Reading an antibody interface with a Paenibacillus DUF3221 protein

A tyrosine sits in the loop at the N-terminus of the target, a DUF3221 domain-containing protein from Paenibacillus, just ahead of a helix. Nearby strands and loops offer a mixture of hydrophobic, polar and charged side chains. The binder is an antibody Fv. Every structure and binding outcome here is computed rather than measured.

Target sequence: MTSYLNEVKAKEDFEAVILAKDQSTITIVVTTSDHAEQQYRLVTSGIIYHAEVGDEVRVWTTGMYEESNPIQGKATKVERVK

Starting binder: VH: QVQLQESGPGLVAPSQSLSITCTVSGFSLTDNNVNWVRQPPGKGLEWLGMIDYSGSTAYNSALKSRLSISKDNSKSQVFLKMNSLHTDDTARYYCARQDEDAMAYWGQGTTVTVSS VL: DIVLTQSPASLSASVGETVTITCRASGNILFLLAWYQQKQGKSPQLLVYYADELFDGVPSRFSGSGSGTQYSLKINSLQPDDFGSYYCQHSYDYPLTFGGGTKLEIK

Backbone model:
Amino acid sequence: MTSYLNEVKAKEDFEAVILAKDQSTITIVVTTSDHAEQQYRLVTSGIIYHAEVGDEVRVWTTGMYEESNPIQGKATKVERVK
Amino acid sequence: QVQLQESGPGLVAPSQSLSITCTVSGFSLTDNNVNWVRQPPGKGLEWLGMIDYSGSTAYNSALKSRLSISKDNSKSQVFLKMNSLHTDDTARYYCARQDEDAMAYWGQGTTVTVSS
Amino acid sequence: DIVLTQSPASLSASVGETVTITCRASGNILFLLAWYQQKQGKSPQLLVYYADELFDGVPSRFSGSGSGTQYSLKINSLQPDDFGSYYCQHSYDYPLTFGGGTKLEIK
Repeated sequence: MTSYLNEVKAKEDFEAVILAKDQSTITIVVTTSDHAEQQYRLVTSGIIYHAEVGDEVRVWTTGMYEESNPIQGKATKVERVK
Repeated sequence: QVQLQESGPGLVAPSQSLSITCTVSGFSLTDNNVNWVRQPPGKGLEWLGMIDYSGSTAYNSALKSRLSISKDNSKSQVFLKMNSLHTDDTARYYCARQDEDAMAYWGQGTTVTVSS
Repeated sequence: DIVLTQSPASLSASVGETVTITCRASGNILFLLAWYQQKQGKSPQLLVYYADELFDGVPSRFSGSGSGTQYSLKINSLQPDDFGSYYCQHSYDYPLTFGGGTKLEIK
């Protein structure tokens, strides 16, 4: 994607495993933080990605979250870690 | 240059079906998501549905039973079909490319009038 | 489905005034809100995305703000070209929805 929007929105990234996926979200568990096992539900509507449940991925987010279980936020990019 | 252009029938009788084609250029349908939006005369914008890069679709909840969106990636075309037309379906119909959280590029729209 | 309630439905203002249009969502949309301007007989044009980011080429007198369920579009120092209709739209989840619109007219 060559969208100007992607460059402005990406604030942080981390590695995770996809636990669940639907048309507009992914649910992940983080593998790279001091709080391993922390779960996020990230909005993915409007982005292009090629990853499935069970894949290890690198996820970029806006860095803006709502406290909940799982934590909610917006993904800006998702790539499989091969 | 990114462009979208809608082509539709103009006038359609009630109870029949509407078919509109959105022809795109300057981007690939395998790398982009396209939405359909309509606007009845003097009224607001109403989202109809979308088809994403992978071919997955979503629809307006109230219209879902009457709508079908498909595409031909090689022809750079997105198709909207609506069955069982009512006069209330009279509107200008747009296609628009979605970039993440916004529709940055819109077609000029095509007017469809549903009348006896 | 998330419902966006836009207010006011119509607004009259003079050139040089500052106006604010609001958009209230029925659930948290995590800043995933866009604003569009539509002039009579034209397609909508993107003004603001991600609640407060100006789209390229949009004058800086436009600004967006908000979080959670409450969002606003502010237009400083109105110009003749700013009169028309304004719509908010969320992209949090499908179905996407638009607000009911605000018609901004010259006084």

Binder residues are marked HC for the heavy chain or LC for the light chain, and unmarked residues belong to the target. Numbering is sequential along each chain. Each design is built on and compared with the reference, the best design so far, initially the starting binder.

How does HC N32Y + HC Y53P + LC Y92E affect affinity for the target?

Result: Predicted affinity falls sharply, and no reliable pose emerges. In the reference, HC N32 grazes I48, HC Y53 lies against I48 and H50 and hydrogen-bonds to the Y49 backbone, and LC Y92 rests on V43 and hydrogen-bonds to Q72. Losing these tyrosines plausibly costs both packing and polar contacts, though the replacements cannot be judged separately.

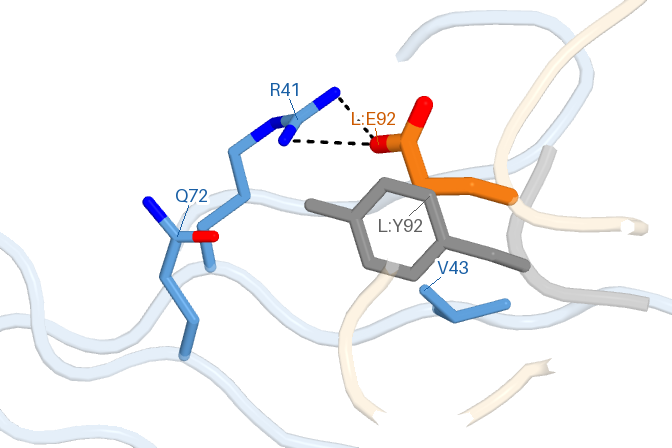
LC Y92E is shown with target R41, V43 and Q72, with the old side chain gray, the new one orange and target residues blue. These views use one predicted model apiece and draw its polar contacts as dashes; the text follows the consensus of the predictions, so the two can differ.

Where does LC Y49N + LC Y50D + LC Y94L stand relative to the reference?

Result: Far behind in predicted binding, with no dependable pose. Framework residue LC Y49 normally meets Y4 and L5, LC Y50 meets K9 and T62, and LC Y94 covers Q23, S24 and S45. Smaller side chains probably cannot cover the same surface.

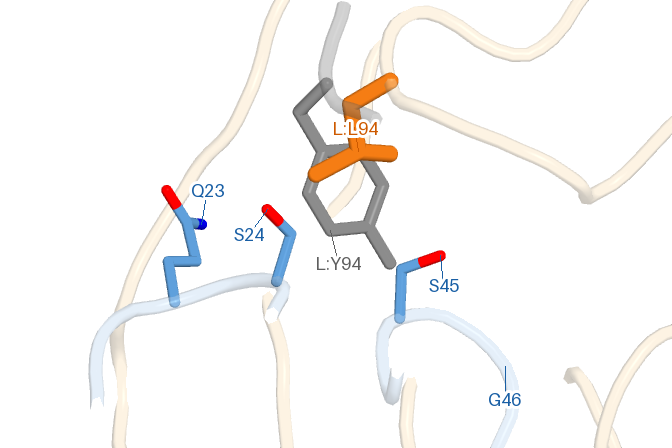
LC Y94L is shown with target Q23, S24, S45 and G46.

Does HC E100D make the binder less effective?

Result: No, it is predicted to be far more effective, and becomes the reference. This CDR-H3 residue keeps its backbone hydrogen bond with G46 but trades packing against N6 and I47 for a salt bridge with K74. The charge is unchanged, so the shorter side chain seems to position the carboxylate better.

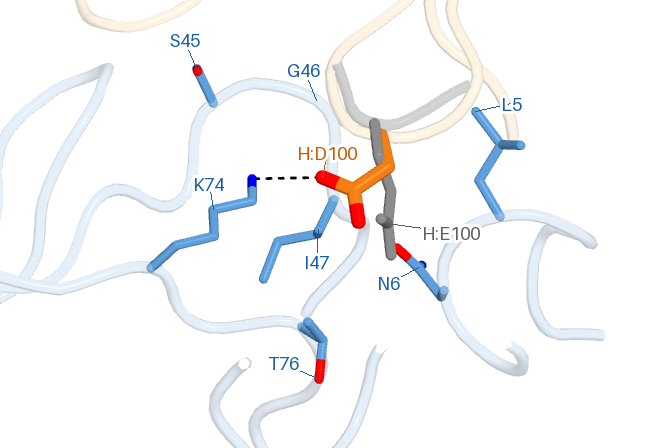
HC E100D is shown with target L5, N6, S45, G46, I47, K74 and T76.

Is HC D99S + LC L32Q + LC F55W likely to reinforce the interaction?

Result: No, it is predicted to undermine it severely, leaving the pose uncertain. Of these positions, only LC L32 steadily touches the target in the reference, at V43 and K74. Polar glutamine may suit the valine and the lysine's hydrocarbon stem poorly, but the other replacements could also contribute.

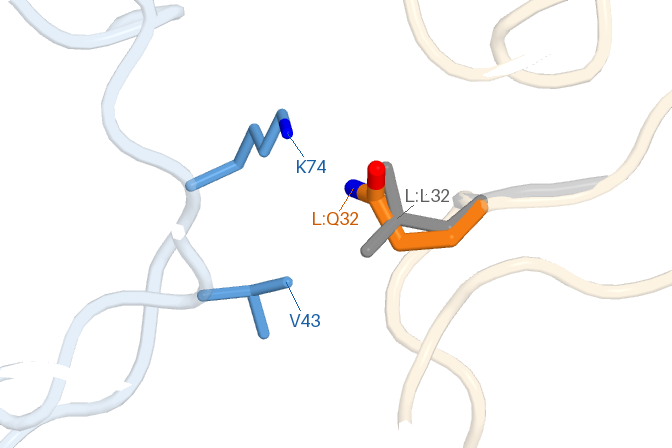
LC L32Q, laid onto the earlier design's pose, is shown with target V43 and K74.

What does LC N28R do to affinity?

Result: No discernible effect is predicted, so the reference stays. In CDR-L1, the asparagine only brushes E66, whereas arginine forms a salt bridge with it and a hydrogen bond to Q72. LC D52 also gains a salt bridge with K9, but LC Y92 loses its bond to Q72. The gains and the loss may cancel.

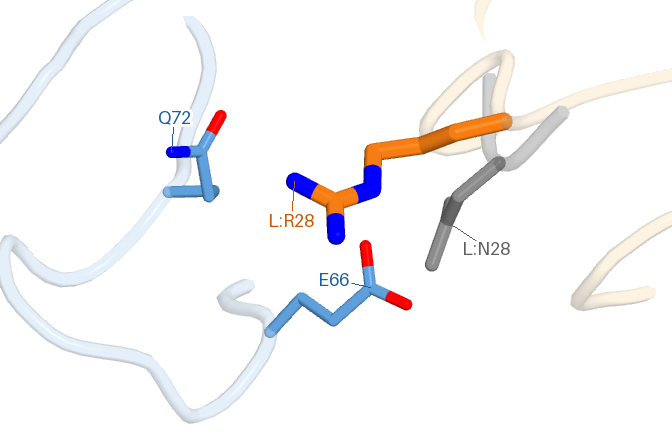
LC N28R is shown with target E66 and Q72.

Where does LC E53F place the binder against the reference?

Result: Level in predicted binding, and it is not kept. The CDR-L2 glutamate has no lasting contact in this reference, while phenylalanine leans on V8 and K9 in the helix. Added contact need not bring an advantage.

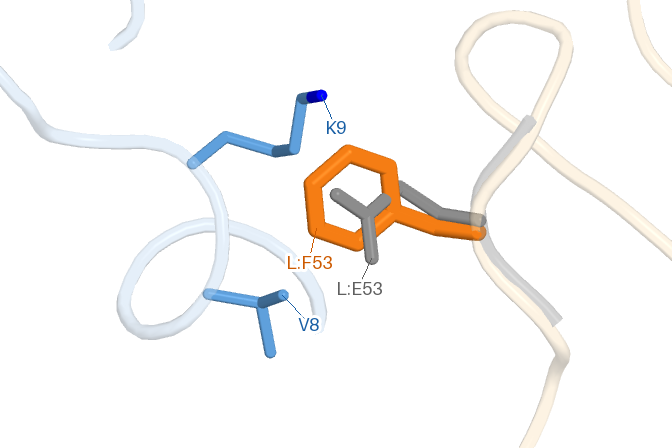
LC E53F is shown with target V8 and K9.

Does LC L32M + LC Y49D + LC D56Y render the binder less effective?

Result: No, it is predicted to be more effective, and all three replacements carry forward. LC M32 preserves the packing against V43 and K74. LC D49 and LC Y56 lightly touch L5 and Y4 respectively, from positions that lack steady contact in the preceding reference. Meanwhile HC D100 gives up its bonds with G46 and K74 to hydrogen-bond with S3 and the backbone of Y4 and L5. Aspartate often suits the exposed backbone amides at the start of a helix, so this rearrangement may explain the gain.

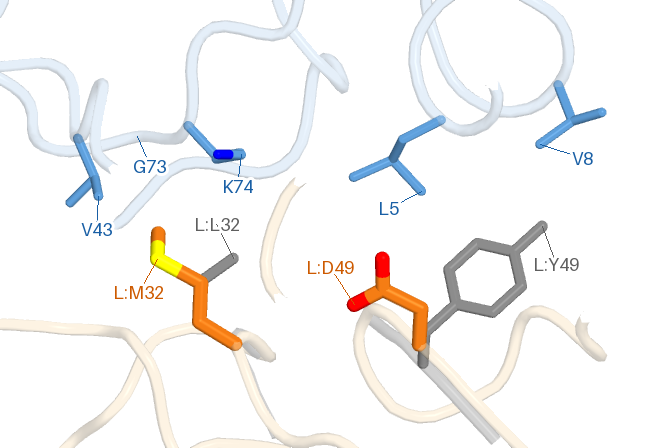
LC L32M + LC Y49D is shown with target L5, V8, V43, G73 and K74.

Is the interaction likely to be reinforced by HC N33E + LC F55W + LC Y94F?

Result: No, the modelled interaction is greatly undermined and the pose changes. The faint contacts of HC N33 with G46 and I48, and of LC F55 with Y4, disappear. LC F94 sits against G46, I47 and I48, whereas the tyrosine meets Q23 and S24. With the whole binder shifted, the loss cannot be pinned on the missing hydroxyl.

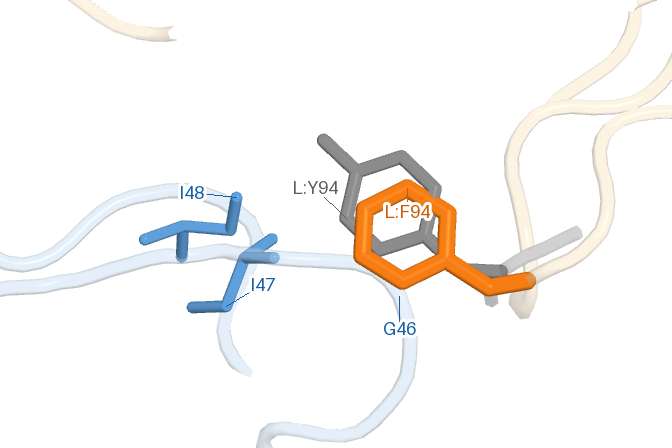
LC Y94F is shown with target G46, I47 and I48, with the old binder laid onto the new pose.

How does affinity respond to HC S54R + LC F31Y + LC E53F?

Result: Predicted affinity increases, and this design becomes the reference. LC F53 gives up glutamate's hydrogen bond to Y4 and salt bridge with K9, but lays a ring against the hydrophobic Y4, L5 and V8. LC Y31 still rests on M64, and HC R54 brings a positive charge near K21, which is normally unfavorable. Elsewhere HC D99 gains contacts with T2 and Y4, while LC L30 leaves E66 and Q72. Since LC E53F alone is neutral in an earlier background, the benefit may come from its companions or its changed surroundings.

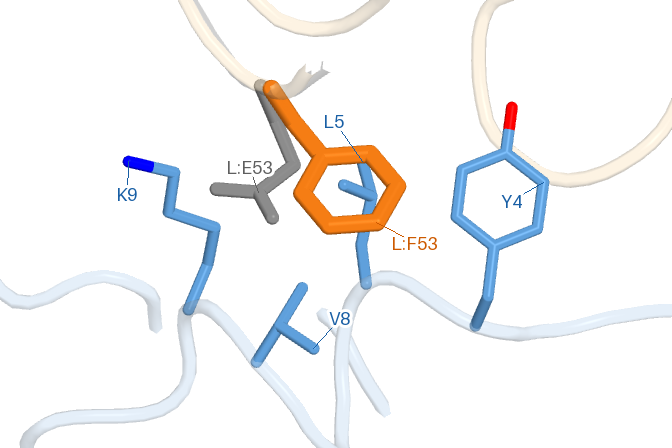
LC E53F is shown with target Y4, L5, V8 and K9.

Where does HC R97S stand relative to the reference?

Result: Far behind in predicted binding. Arginine only skims M1 and T2, and serine still skims M1. However, HC D99 loses its packing on T2 and its bond to Y4, and HC D100 loses its backbone bond with T2. New contacts from HC F27 and HC N32 to M1 do not compensate. The arginine probably supports the shape of CDR-H3.

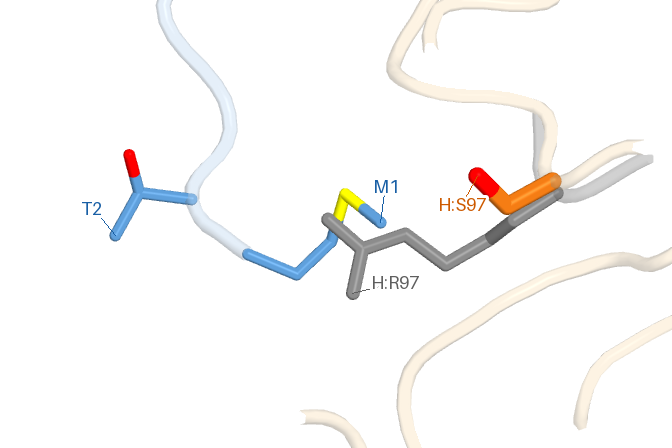
HC R97S is shown with target M1 and T2.

Does HC D100F + HC D101E + LC Y94H make the binder less effective?

Result: Yes, it is predicted to be far less effective, in a different pose. Phenylalanine cannot reproduce aspartate's side-chain hydrogen bonds at the start of the helix, and lies instead against T25, R41, L42, V43 and Q72. The salt bridge from HC D101 to K74 gives way to a glutamate near the like-charged E66, and LC H94 lacks the tyrosine's contacts with Q23, S24 and S45.

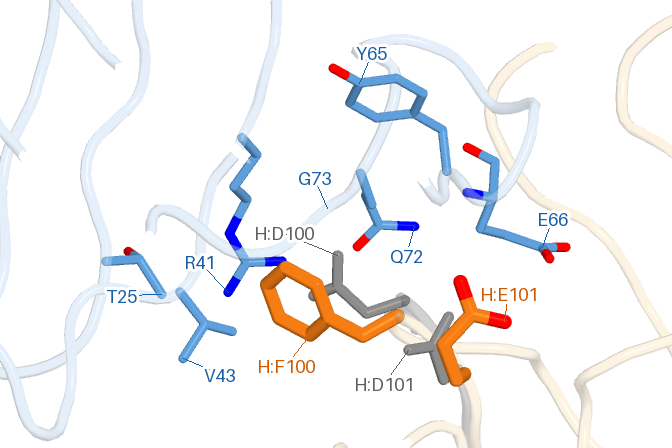
HC D100F + HC D101E is shown with target T25, R41, V43, Y65, E66, Q72 and G73, with the old binder laid onto the new pose.

Is HC T57L likely to reinforce the interaction?

Result: No, it is predicted to leave it as is, and threonine stays. Both residues hydrogen-bond to Q23 through the CDR-H2 backbone, which probably explains why the side chain matters little.

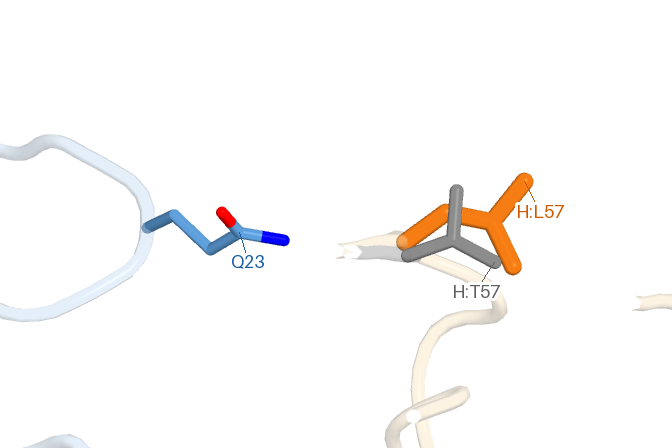
HC T57L is shown with target Q23.

What effect does HC D100N + LC F53H + LC Y92T have on affinity?

Result: Predicted affinity drops steeply. HC N100 loses aspartate's hydrogen bonds along T2 to L5 and merely grazes N6, S45, G46 and I47. LC H53 keeps Y4 but releases L5 and V8, while LC T92 loses the bond to Q72 and scarcely reaches V43. Asparagine is close to aspartate in shape, hinting that charge matters, although lost packing could also account for the result.

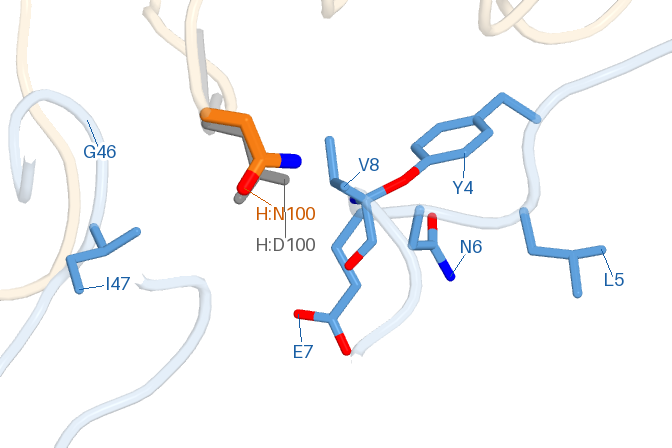
HC D100N is shown with target Y4, L5, N6, E7, V8, G46 and I47.

How does HC Y53D + LC Y31S + LC F55Y compare with the reference?

Result: Far behind in modelled binding. HC D53 retains I48 but loses Y49 and H50, and LC S31 hardly reaches M64. LC Y55 preserves the contact with Y4. HC R54 gains a bond to the Y49 backbone and a salt bridge with E52, but these apparently cannot offset the lost aromatic packing and loosened CDR-H3 contacts.

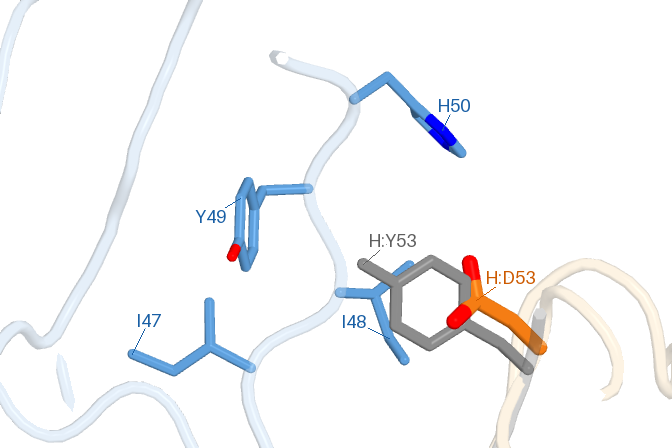
HC Y53D is shown with target I47, I48, Y49 and H50.

Does LC S91I render the binder less effective?

Result: Yes, it is predicted to be less effective. This CDR-L3 position keeps its backbone hydrogen bond to S45, so its own contact does not explain the decline. Among other shifts, HC D99 and HC D100 lose contacts with T2, suggesting that the bulkier, branched side chain disturbs neighboring loops.

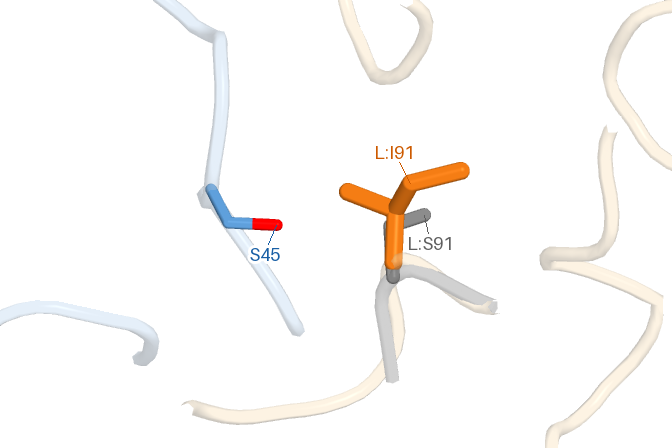
LC S91I is shown with target S45.

Is the interaction likely to be reinforced by HC R97K + HC D99G + LC N28L?

Result: No, it is predicted to be badly undermined. HC K97 and HC G99 make no lasting contact with the target's N-terminal loop, and LC L28 touches E66 without asparagine's hydrogen bond. HC D100 also loses its bond with T2. Glycine may make CDR-H3 too flexible, and lysine may not provide arginine's support.

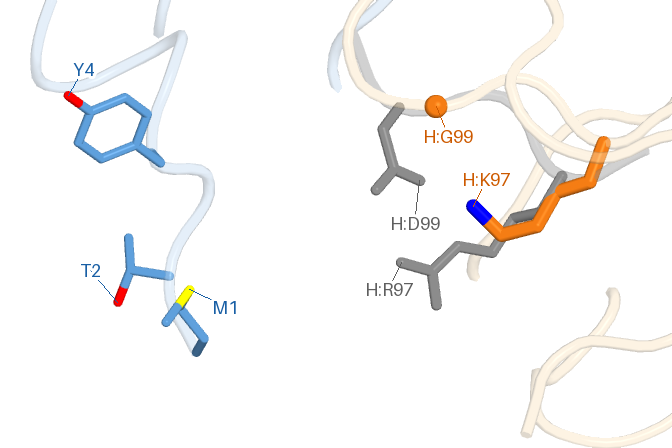
HC D99G + HC R97K is shown with target M1, T2 and Y4.

How does HC D99Y + LC D49G + LC Y50Q affect affinity?

Result: Computed affinity decreases greatly. The packing and hydrogen bonds that HC D99 and LC D49 make with Y4 vanish. LC Y50 spans L5, K9, T62 and K74 and hydrogen-bonds to T62, whereas glutamine holds only K9. The design probably suffers from both releasing Y4 and losing the ring that bridges the helix and the adjoining surface.

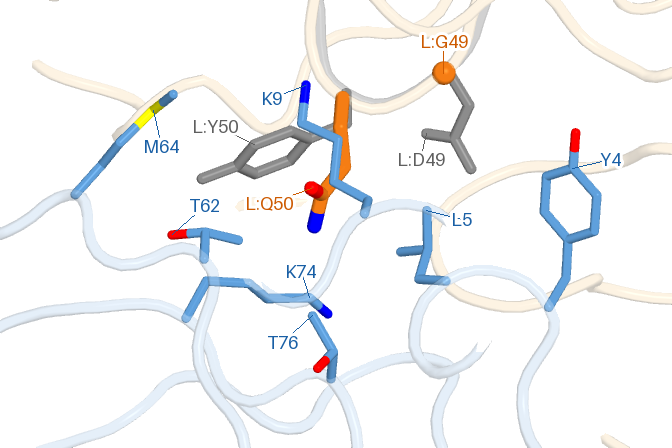
LC Y50Q + LC D49G is shown with target Y4, L5, K9, T62, M64, K74 and T76.

Where does HC D100S + HC A102G + LC N28Y stand relative to the reference?

Result: Behind it in predicted binding. HC S100 touches Y4 and L5 but lacks aspartate's hydrogen bonds. HC G102 loses alanine's light touch on Y4, and LC Y28 only brushes E66 instead of bonding to it. The missing polar contacts are a plausible cause, though no replacement is isolated.

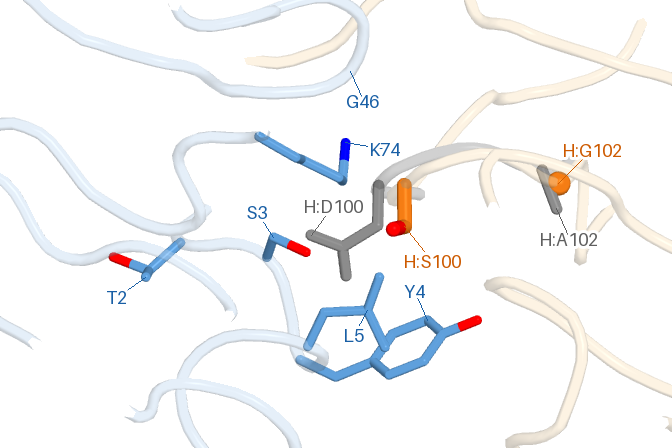
HC D100S + HC A102G is shown with target T2, S3, Y4, L5, G46 and K74.

The best design overall carries HC S54R + HC E100D + LC F31Y + LC L32M + LC Y49D + LC E53F + LC D56Y. It is predicted to bind far better than the starting binder, and its interface is modelled with confidence.

Final binder: VH: QVQLQESGPGLVAPSQSLSITCTVSGFSLTDNNVNWVRQPPGKGLEWLGMIDYRGSTAYNSALKSRLSISKDNSKSQVFLKMNSLHTDDTARYYCARQDDDAMAYWGQGTTVTVSS VL: DIVLTQSPASLSASVGETVTITCRASGNILYMLAWYQQKQGKSPQLLVDYADFLFYGVPSRFSGSGSGTQYSLKINSLQPDDFGSYYCQHSYDYPLTFGGGTKLEIK

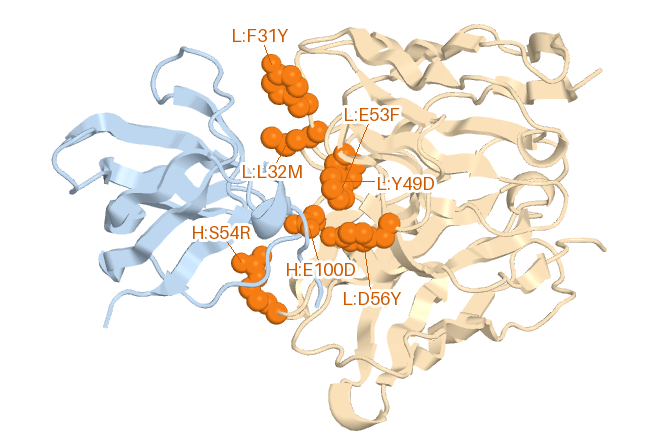
The whole final complex is shown with the target pale blue, the binder pale orange and side chains that differ from the start as orange spheres.

The predictions favor a binder that holds the target's N-terminal loop and helix between an acidic CDR-H3 and an aromatic CDR-L2. The clearest preference is for HC D100, whose short acidic side chain ends up at the start of the helix. Beside it, HC D99 meets T2 and Y4, HC D101 pairs with K74, and HC R97 appears to support the loop. LC D49, LC F53, LC F55 and LC Y56 surround Y4, while LC Y50 links the helix to T62 and K74.

Across the rest of the site, the predictions favor a hydrophobic side chain such as LC M32 against V43, and aromatic rings at HC Y53 by I48 and H50, LC Y31 by M64, LC Y92 by V43 and Q72, and LC Y94 by Q23 and S24. These preferences come from combined replacements and are less certain. HC T57 tolerates leucine and LC N28 tolerates arginine, with no predicted gain. The predictions argue against trading the contacting tyrosines for smaller residues, removing the charges of CDR-H3, or putting a bulky branched side chain in place of LC S91.